A binder for this site on the MoaD/ThiS family protein from a Candidatus Bathyarchaeota archaeon faces a mixed surface. Greasy side chains lie among lysines, a glutamate and loops with exposed backbone, so it has to cover hydrocarbon without leaving polar groups stranded. The structures and outcomes described here are computed predictions, and none has been verified by measurement.

Target sequence: MKICVRFVGWPASLFGKSYVWLFFENSPIILRKLLEKLELETGIKINLKDPNLVVLINGKLAEFIGGLNATLKDMDEVIITSISGGG

The starting design, a 77-residue minibinder: QSERDEDRRIIEALERRVKRLIRELVREGKLSEEVAEELLRVIRKGARFFRTFGSKEVLEAFEEFLREVLEKLRELQ

Co-folded model of the target and the binder:
């Protein structure tokens, strides 16, 4: 199974690239496994609890569909971006 | 545009209703503070996201999420 992770805004600057392909032996997986693999390949840890960080799975906030336990299927689109504003 | 404005009003009213019910259930001892804090965190993040990117798809996803939360909270009443 493979997932394209796209980076938009400051995440693109942080990772130094606009996307990465991640490959997994099993399907489905949970978002925690995707973020662990992303950290393994890039050295960069994503904190889903960061209020300014946005992880979208097929256009939905990961938190709406289970957060770190959100399921991912082959060729699902993951976007890591940010929201401005605060608070 | 007027359709999205009406959708936004509906979602904001739903958000207020869900947040009020969460607080009420915590006061009544029917919902743990830890679960309530996580729900409120997710609702706040969703609200910030839809205010920033307010597309029809984003609004529909947030509304769907809020209605699921409301349904589950009603099971605790």
């Amino acid at each position: 199974m493979k997932i394209c992770v796209r980076f938009v805004g400051w995440p693109a600057s942080l990772f130094g690239k606009s996307y990465v392909w991640l490959f997994f032996e099993n399907s489905p997986i949970i978002l925690r496994k995707l973020l662990e693999k992303l950290e393994l390949e890039t050295g960069i840890k994503i904190n889903l609890k960061d209020p300014n960080l946005v992880v979208l799975i097929n256009g939905k906030l990961a938190e709406f569909i289970g957060g770190l336990n959100a399921t991912l299927k082959d060729m699902d689109e993951v976007i890591i971006t940010s929201i401005s504003g605060g608070g | 545009q007027s359709e999205r404005d009406e959708d936004r009003r509906i979602i904001e009213a739903l958000e207020r209703r869900v947040k009020r019910l969460i607080r009420e259930l915590v006061r009544e001892g029917k919902l743990s503070e830890e679960v309530a804090e996580e729900l409120l965190r997710v609702i706040r993040k969703g609200a910030r996201f839809f205010r920033t990117f307010g597309s029809k798809e984003v609004l529909e996803a947030f509304e769907e999420f809020l209605r699921e939360v409301l349904e589950k909270l009603r099971e605790l009443q």

This first working design met the target with its second and third helices. All substitutions below are in the binder.

## Design 1: positions 48, 53 and 61

The predicted binding call for R48K, F53D and A61L was a large loss. Binder R48 had hydrogen-bonded to target N52 and the backbone of P51 and G85, while the other two residues only grazed the target. Lysine may not reproduce arginine's spread of bonds, but the variant could not be placed reliably, leaving the cause open.

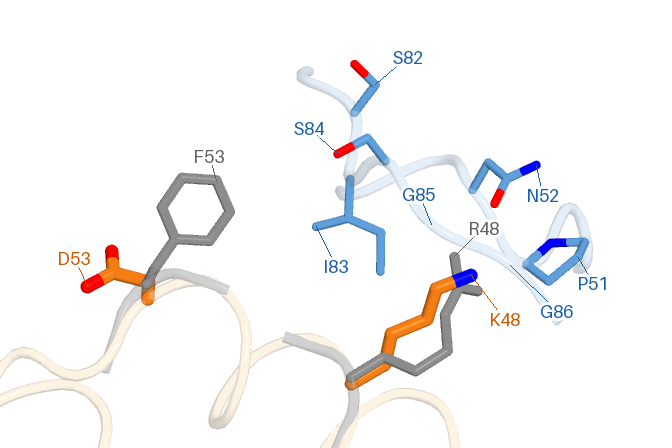
R48K and F53D, overlaid on the earlier pose near target P51, N52, I83 and G85, with old side chains gray, new ones orange and target residues blue. In every panel, a dashed line is a polar contact in that particular model; the discussion ignores those that don't recur across predictions.

## Design 2: positions 57 and 65

With E57R and F65Y, predicted binding went up sharply, and this became the working design. Binder Y65 lay against target F64, as the phenylalanine had, and neither residue at 57 made a lasting contact. The contacts did not explain the gain.

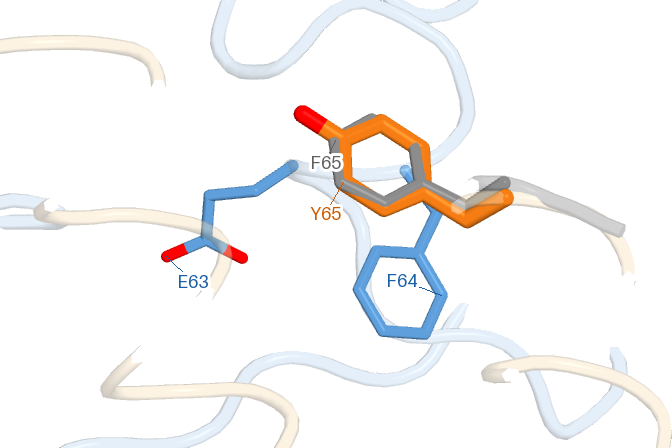
F65Y beside target E63 and F64.

## Design 3: positions 45, 49 and 65

Carrying K45Y, F49L and Y65H, the binder was predicted to bind far less readily, and its position became uncertain. Binder K45 had paired with target E63 and bonded to the backbone of target L48 and L53, a job tyrosine is poorly equipped for. The other substitutions shrank side chains that had covered greasy surface, so any of the three could have contributed.

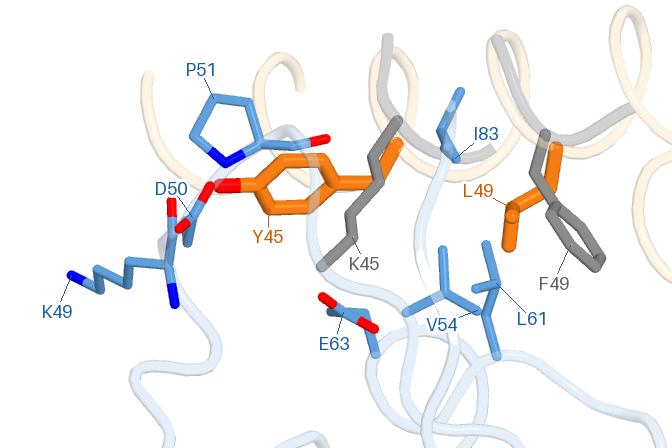
K45Y and F49L, overlaid on the earlier pose near target V54, L61, E63 and I83.

## Design 4: positions 38 and 41

Relative to the working design, E38D with R41D was predicted to be detrimental to binding. Binder E38 had formed a salt bridge with target K49, and binder R41 another with target E63. Neither aspartate kept a contact, probably because both were short and the one at 41 also carried the same charge as E63.

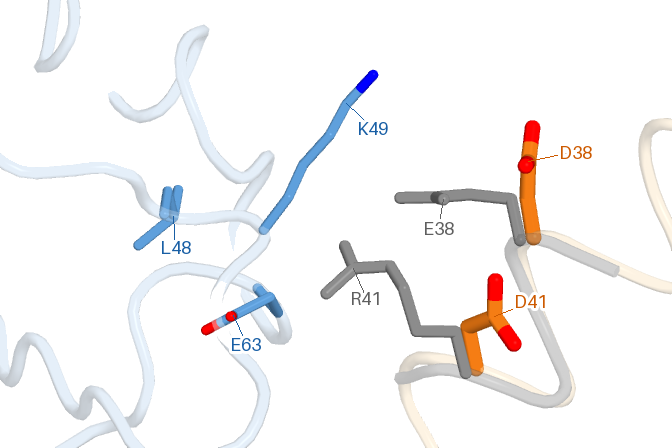
E38D and R41D near target K49 and E63.

## Design 5: positions 41, 62 and 65

Introducing R41H, F62I and Y65W gave much looser predicted binding, with no dependable placement on the target. Histidine is shorter than arginine and mostly neutral, making it an unlikely partner for target E63. The other two substitutions reshaped both binder rings that had touched target F64.

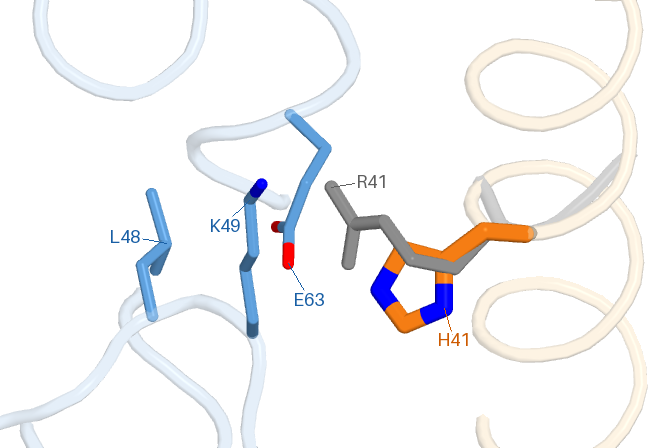
R41H near target K49 and E63.

## Design 6: positions 49, 62 and 64

Together, F49E, F62Y and E64W severely impaired predicted binding and left the binding geometry unresolved. Binder F49 had covered target V54, L56, L61 and I83, a hydrophobic patch where a charge should be costly to bury. E64W also removed the acid that had paired with target K60.

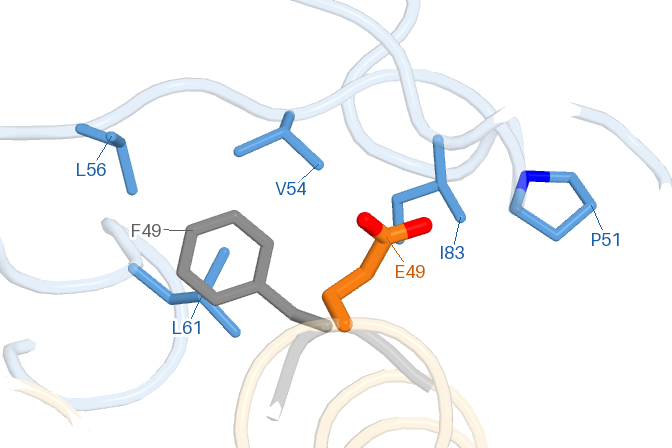
F49E, overlaid on the earlier pose near target V54, L56, L61 and I83.

## Design 7: positions 41 and 64

For R41K and E64D, the computed call was a large loss, and no trustworthy complex emerged. Both substitutions preserved charge but shortened the side chain. The salt bridges to target E63 and K60 may therefore depend on reach and geometry too.

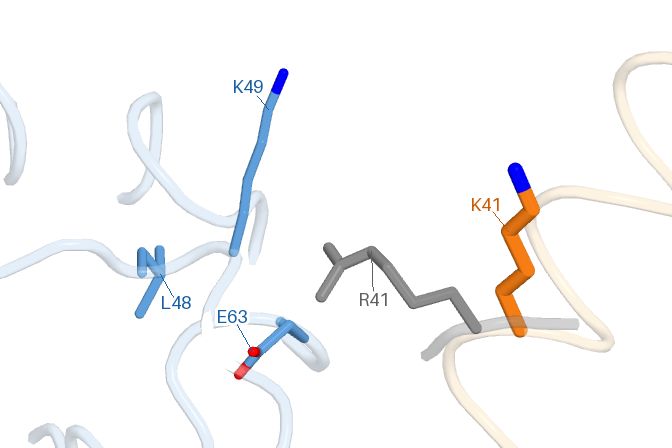
R41K near target K49 and E63.

## Design 8: positions 2, 59 and 61

Making S2P, L59F and A61D raised predicted binding, and all three were carried forward. Where alanine had only brushed target K60 and F64, binder D61 rested against both and formed a salt bridge with K60. That was the likeliest source of the gain, though it was not isolated. Binder positions 2 and 59 made no lasting contact, and binder F49 lost touch with target L61 and I83.

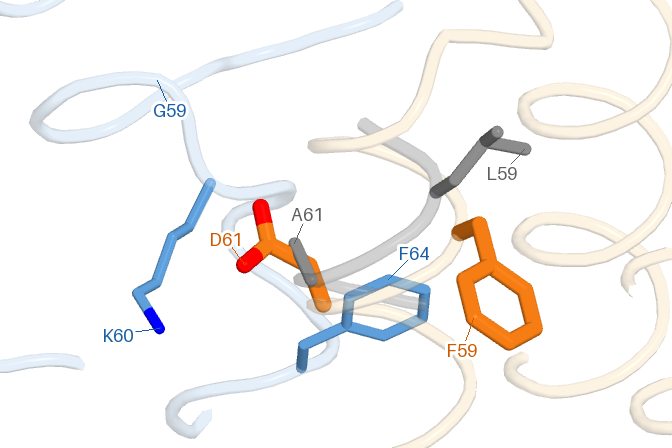
A61D and L59F near target G59, K60 and F64.

## Design 9: positions 48, 61 and 62

With R48E, D61G and F62Y, the binder was expected to bind far less readily. Binder E48 still touched target I83, but the hydrogen bonds to target P51 and N52 were gone. Glycine gave up the bridge to target K60, while binder Y62 stayed against target F64. The missing polar contacts offered a plausible explanation.

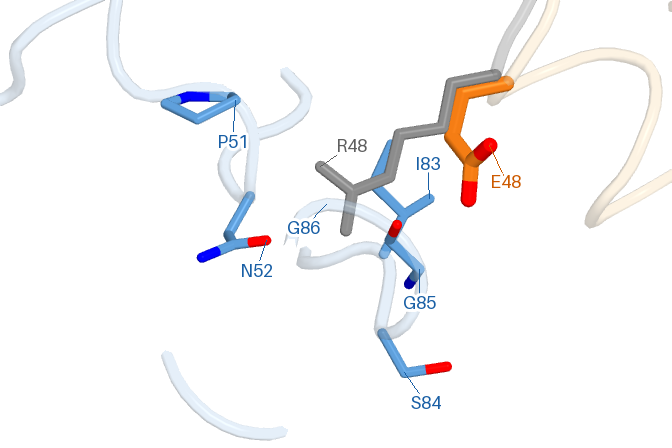
R48E near target P51, N52 and I83.

## Design 10: positions 16, 42 and 49

The combination of R16A, V42I and F49W was predicted to benefit binding and became the working design. Binder W49 spread beyond target V54 and L56 to reach L61, T81 and I83. Binder I42 kept valine's contacts with target E63 and F64, and position 16 stayed off the interface. Broader hydrophobic coverage was one possible cause, but the three effects could not be separated.

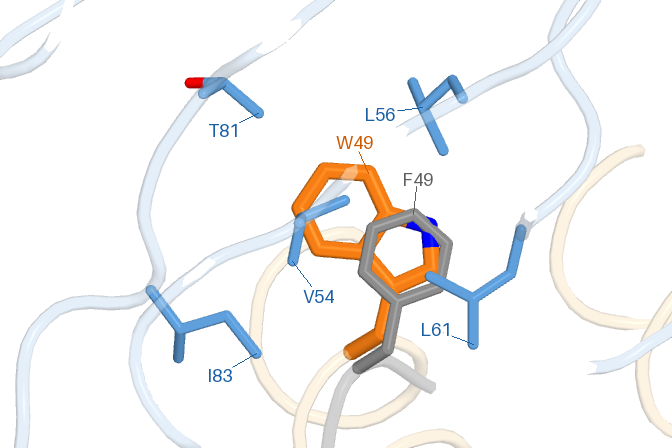
F49W among target V54, L56, L61, T81 and I83.

## Design 11: positions 21, 35 and 52

Adding L21I, V35E and T52V left predicted binding about steady, and they were not kept. Binder V52 made fuller contact with target I83 than threonine had, to no evident benefit. The other two positions had no stable contact before or after.

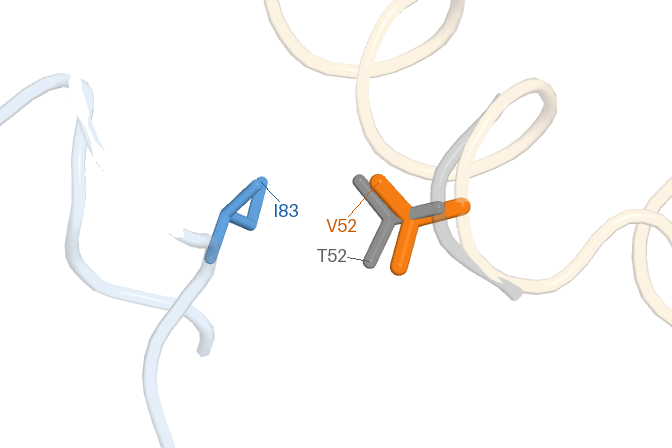
T52V beside target I83.

## Design 12: positions 42, 57 and 61

In combination, I42H, R57E and D61E impaired predicted binding. Binder H42 lost target F64, and binder E61 lost the bridge to target K60 despite keeping its charge. In the working design, binder R57 had come to lie against target G59 and bond to the backbone of N58, and glutamate did neither.

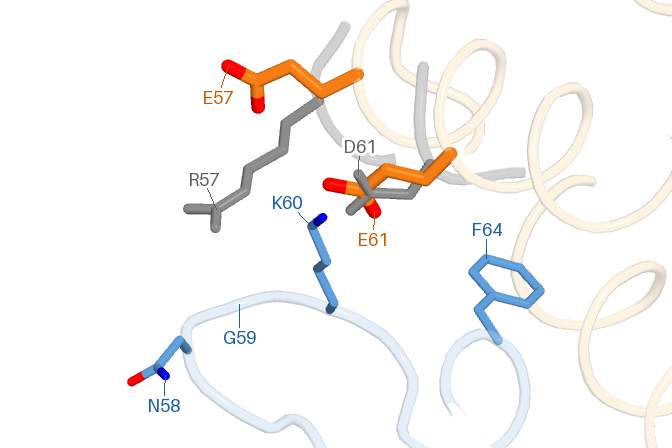
R57E and D61E near target N58, G59, K60 and F64.

## Design 13: positions 49, 64 and 65

The modelled verdict on W49Y, E64I and Y65T was a large loss. Binder Y49 no longer reached target T81 or I83, and isoleucine at 64 could not pair with target K60. Binder T65 still touched target F64, though with a much smaller side chain. The cost may have been shared.

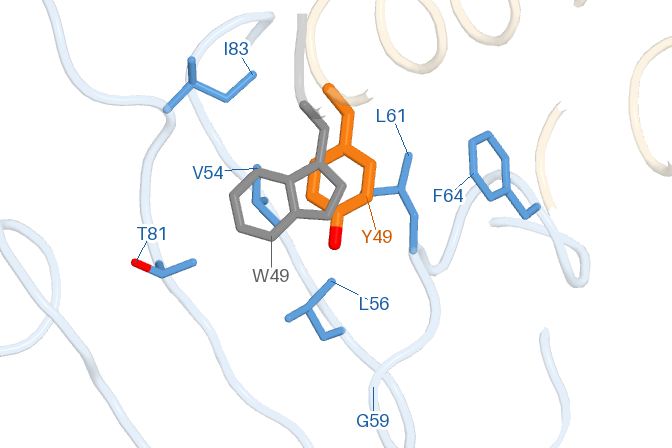
W49Y near target V54, L56, L61, T81 and I83.

## Design 14: positions 1 and 49

With Q1S and W49F, predicted binding stayed roughly put, so the working design was retained. Binder position 1 was away from the interface, and F49 touched only target V54 and L56. Tryptophan's extra contacts thus seemed dispensable, suggesting that V42I or R16A had mattered in design 10, and that lost coverage alone did not explain design 13.

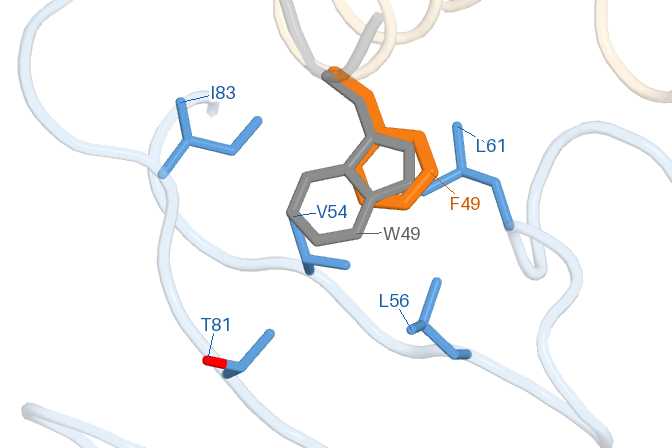
W49F among target V54, L56, L61, T81 and I83.

## Design 15: positions 45 and 57

Given K45M and R57Q, the binder was predicted to bind much less readily. Binder K45 had been bonding to the backbone of target L48, D50 and L53 while pairing with E63. Methionine has similar length but no charged amino group, and it merely leaned against E63. That probably mattered, although binder Q57 also lost the contacts with target N58 and G59.

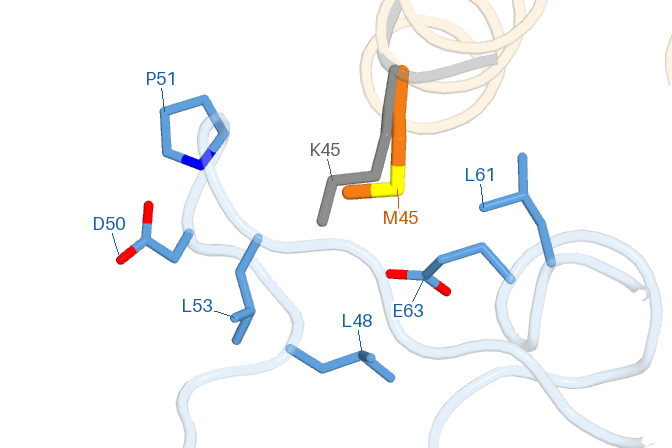
K45M near target L48, D50, L53 and E63.

## Design 16: positions 48, 49 and 61

As a set, R48S, W49M and D61W were predicted to be highly detrimental to binding. Serine at 48 lost arginine's hydrogen bonds, apparently being too short. Binder M49 covered only part of the hydrophobic patch, and binder W61 touched target K60 without offering it an opposite charge.

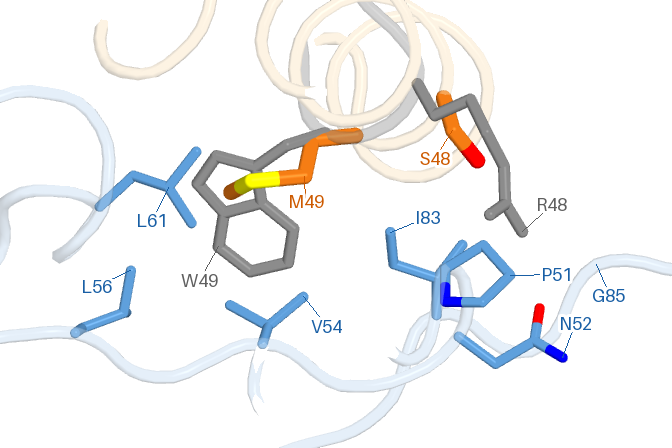
R48S and W49M near target P51, N52, V54, L61 and I83.

## Design 17: positions 42, 57 and 65

Introducing I42D, R57E and Y65H led to far looser computed binding. Binder D42 left target F64 and put a negative charge beside target E63, which also lost its bridge to binder R41. Repulsion was a plausible contributor. Binder E57 again made no lasting contact, while binder H65 remained against target F64.

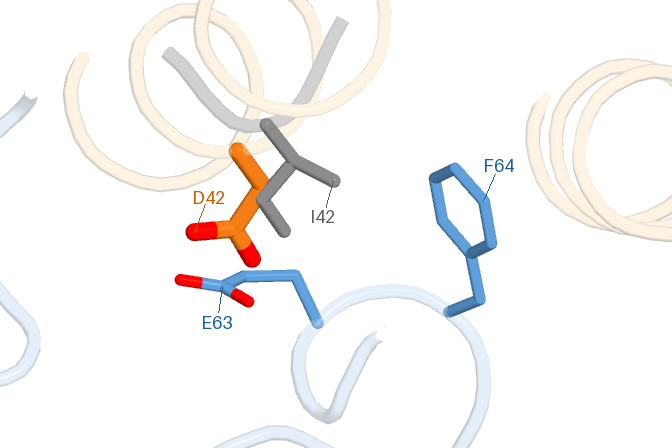
I42D beside target E63 and F64.

## Design 18: positions 11 and 38

The pair I11T and E38D impaired predicted binding. By now binder E38 only skimmed target K49, and aspartate lost even that, while binder position 11 had no stable contact. The bridge from binder R41 to target E63 also disappeared, so the effect may have been indirect.

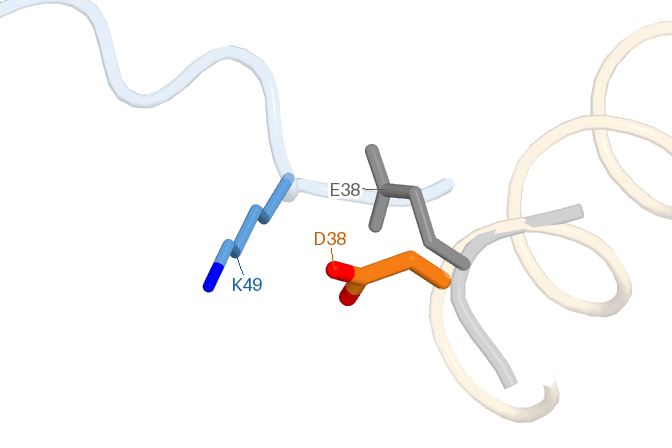
E38D near target K49.

## What the target wants

Design 10 was the best overall, with predicted binding far better than the start and a confidently modelled interface. It carried S2P, R16A, V42I, F49W, E57R, L59F, A61D and F65Y.

Final sequence: QPERDEDRRIIEALEARVKRLIRELVREGKLSEEVAEELLRIIRKGARWFRTFGSKRVFEDFEEYLREVLEKLRELQ

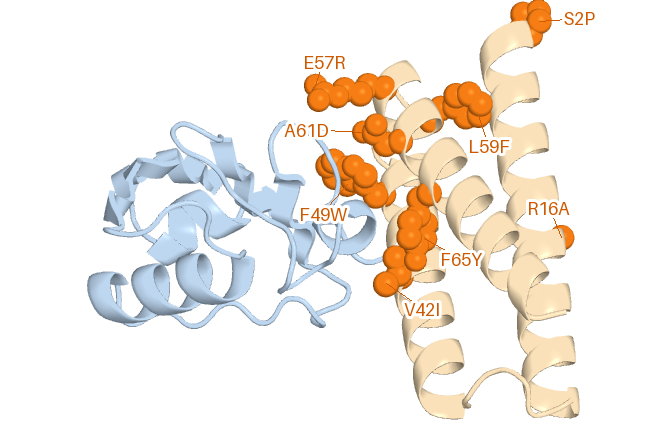
The final complex, with the target pale blue, the binder pale orange and side chains that differ from the start as orange spheres.

Because substitutions always came in groups, each preference is an inference. On the binder's second helix, the predictions favor long, positive side chains: R41 and K45 for target E63, with K45 also bonding to nearby backbone, and R48 for target P51 and N52. Between them, they favor a hydrophobic residue such as isoleucine at 42, against target E63 and F64. Binder position 49 suits tryptophan or phenylalanine over target V54 and L56.

On the binder's third helix, the predictions favor F62 and Y65 against target F64, the acids D61 and E64 for target K60, and R57 by the target's N58–G59 loop.

They argue against acids at binder positions 41, 42, 48, 49 and 57, and against giving up the lysine at 45. Even swaps that preserve charge deserve caution, since R41K, R48K, E38D, D61E and E64D all appeared only in designs predicted to bind less well.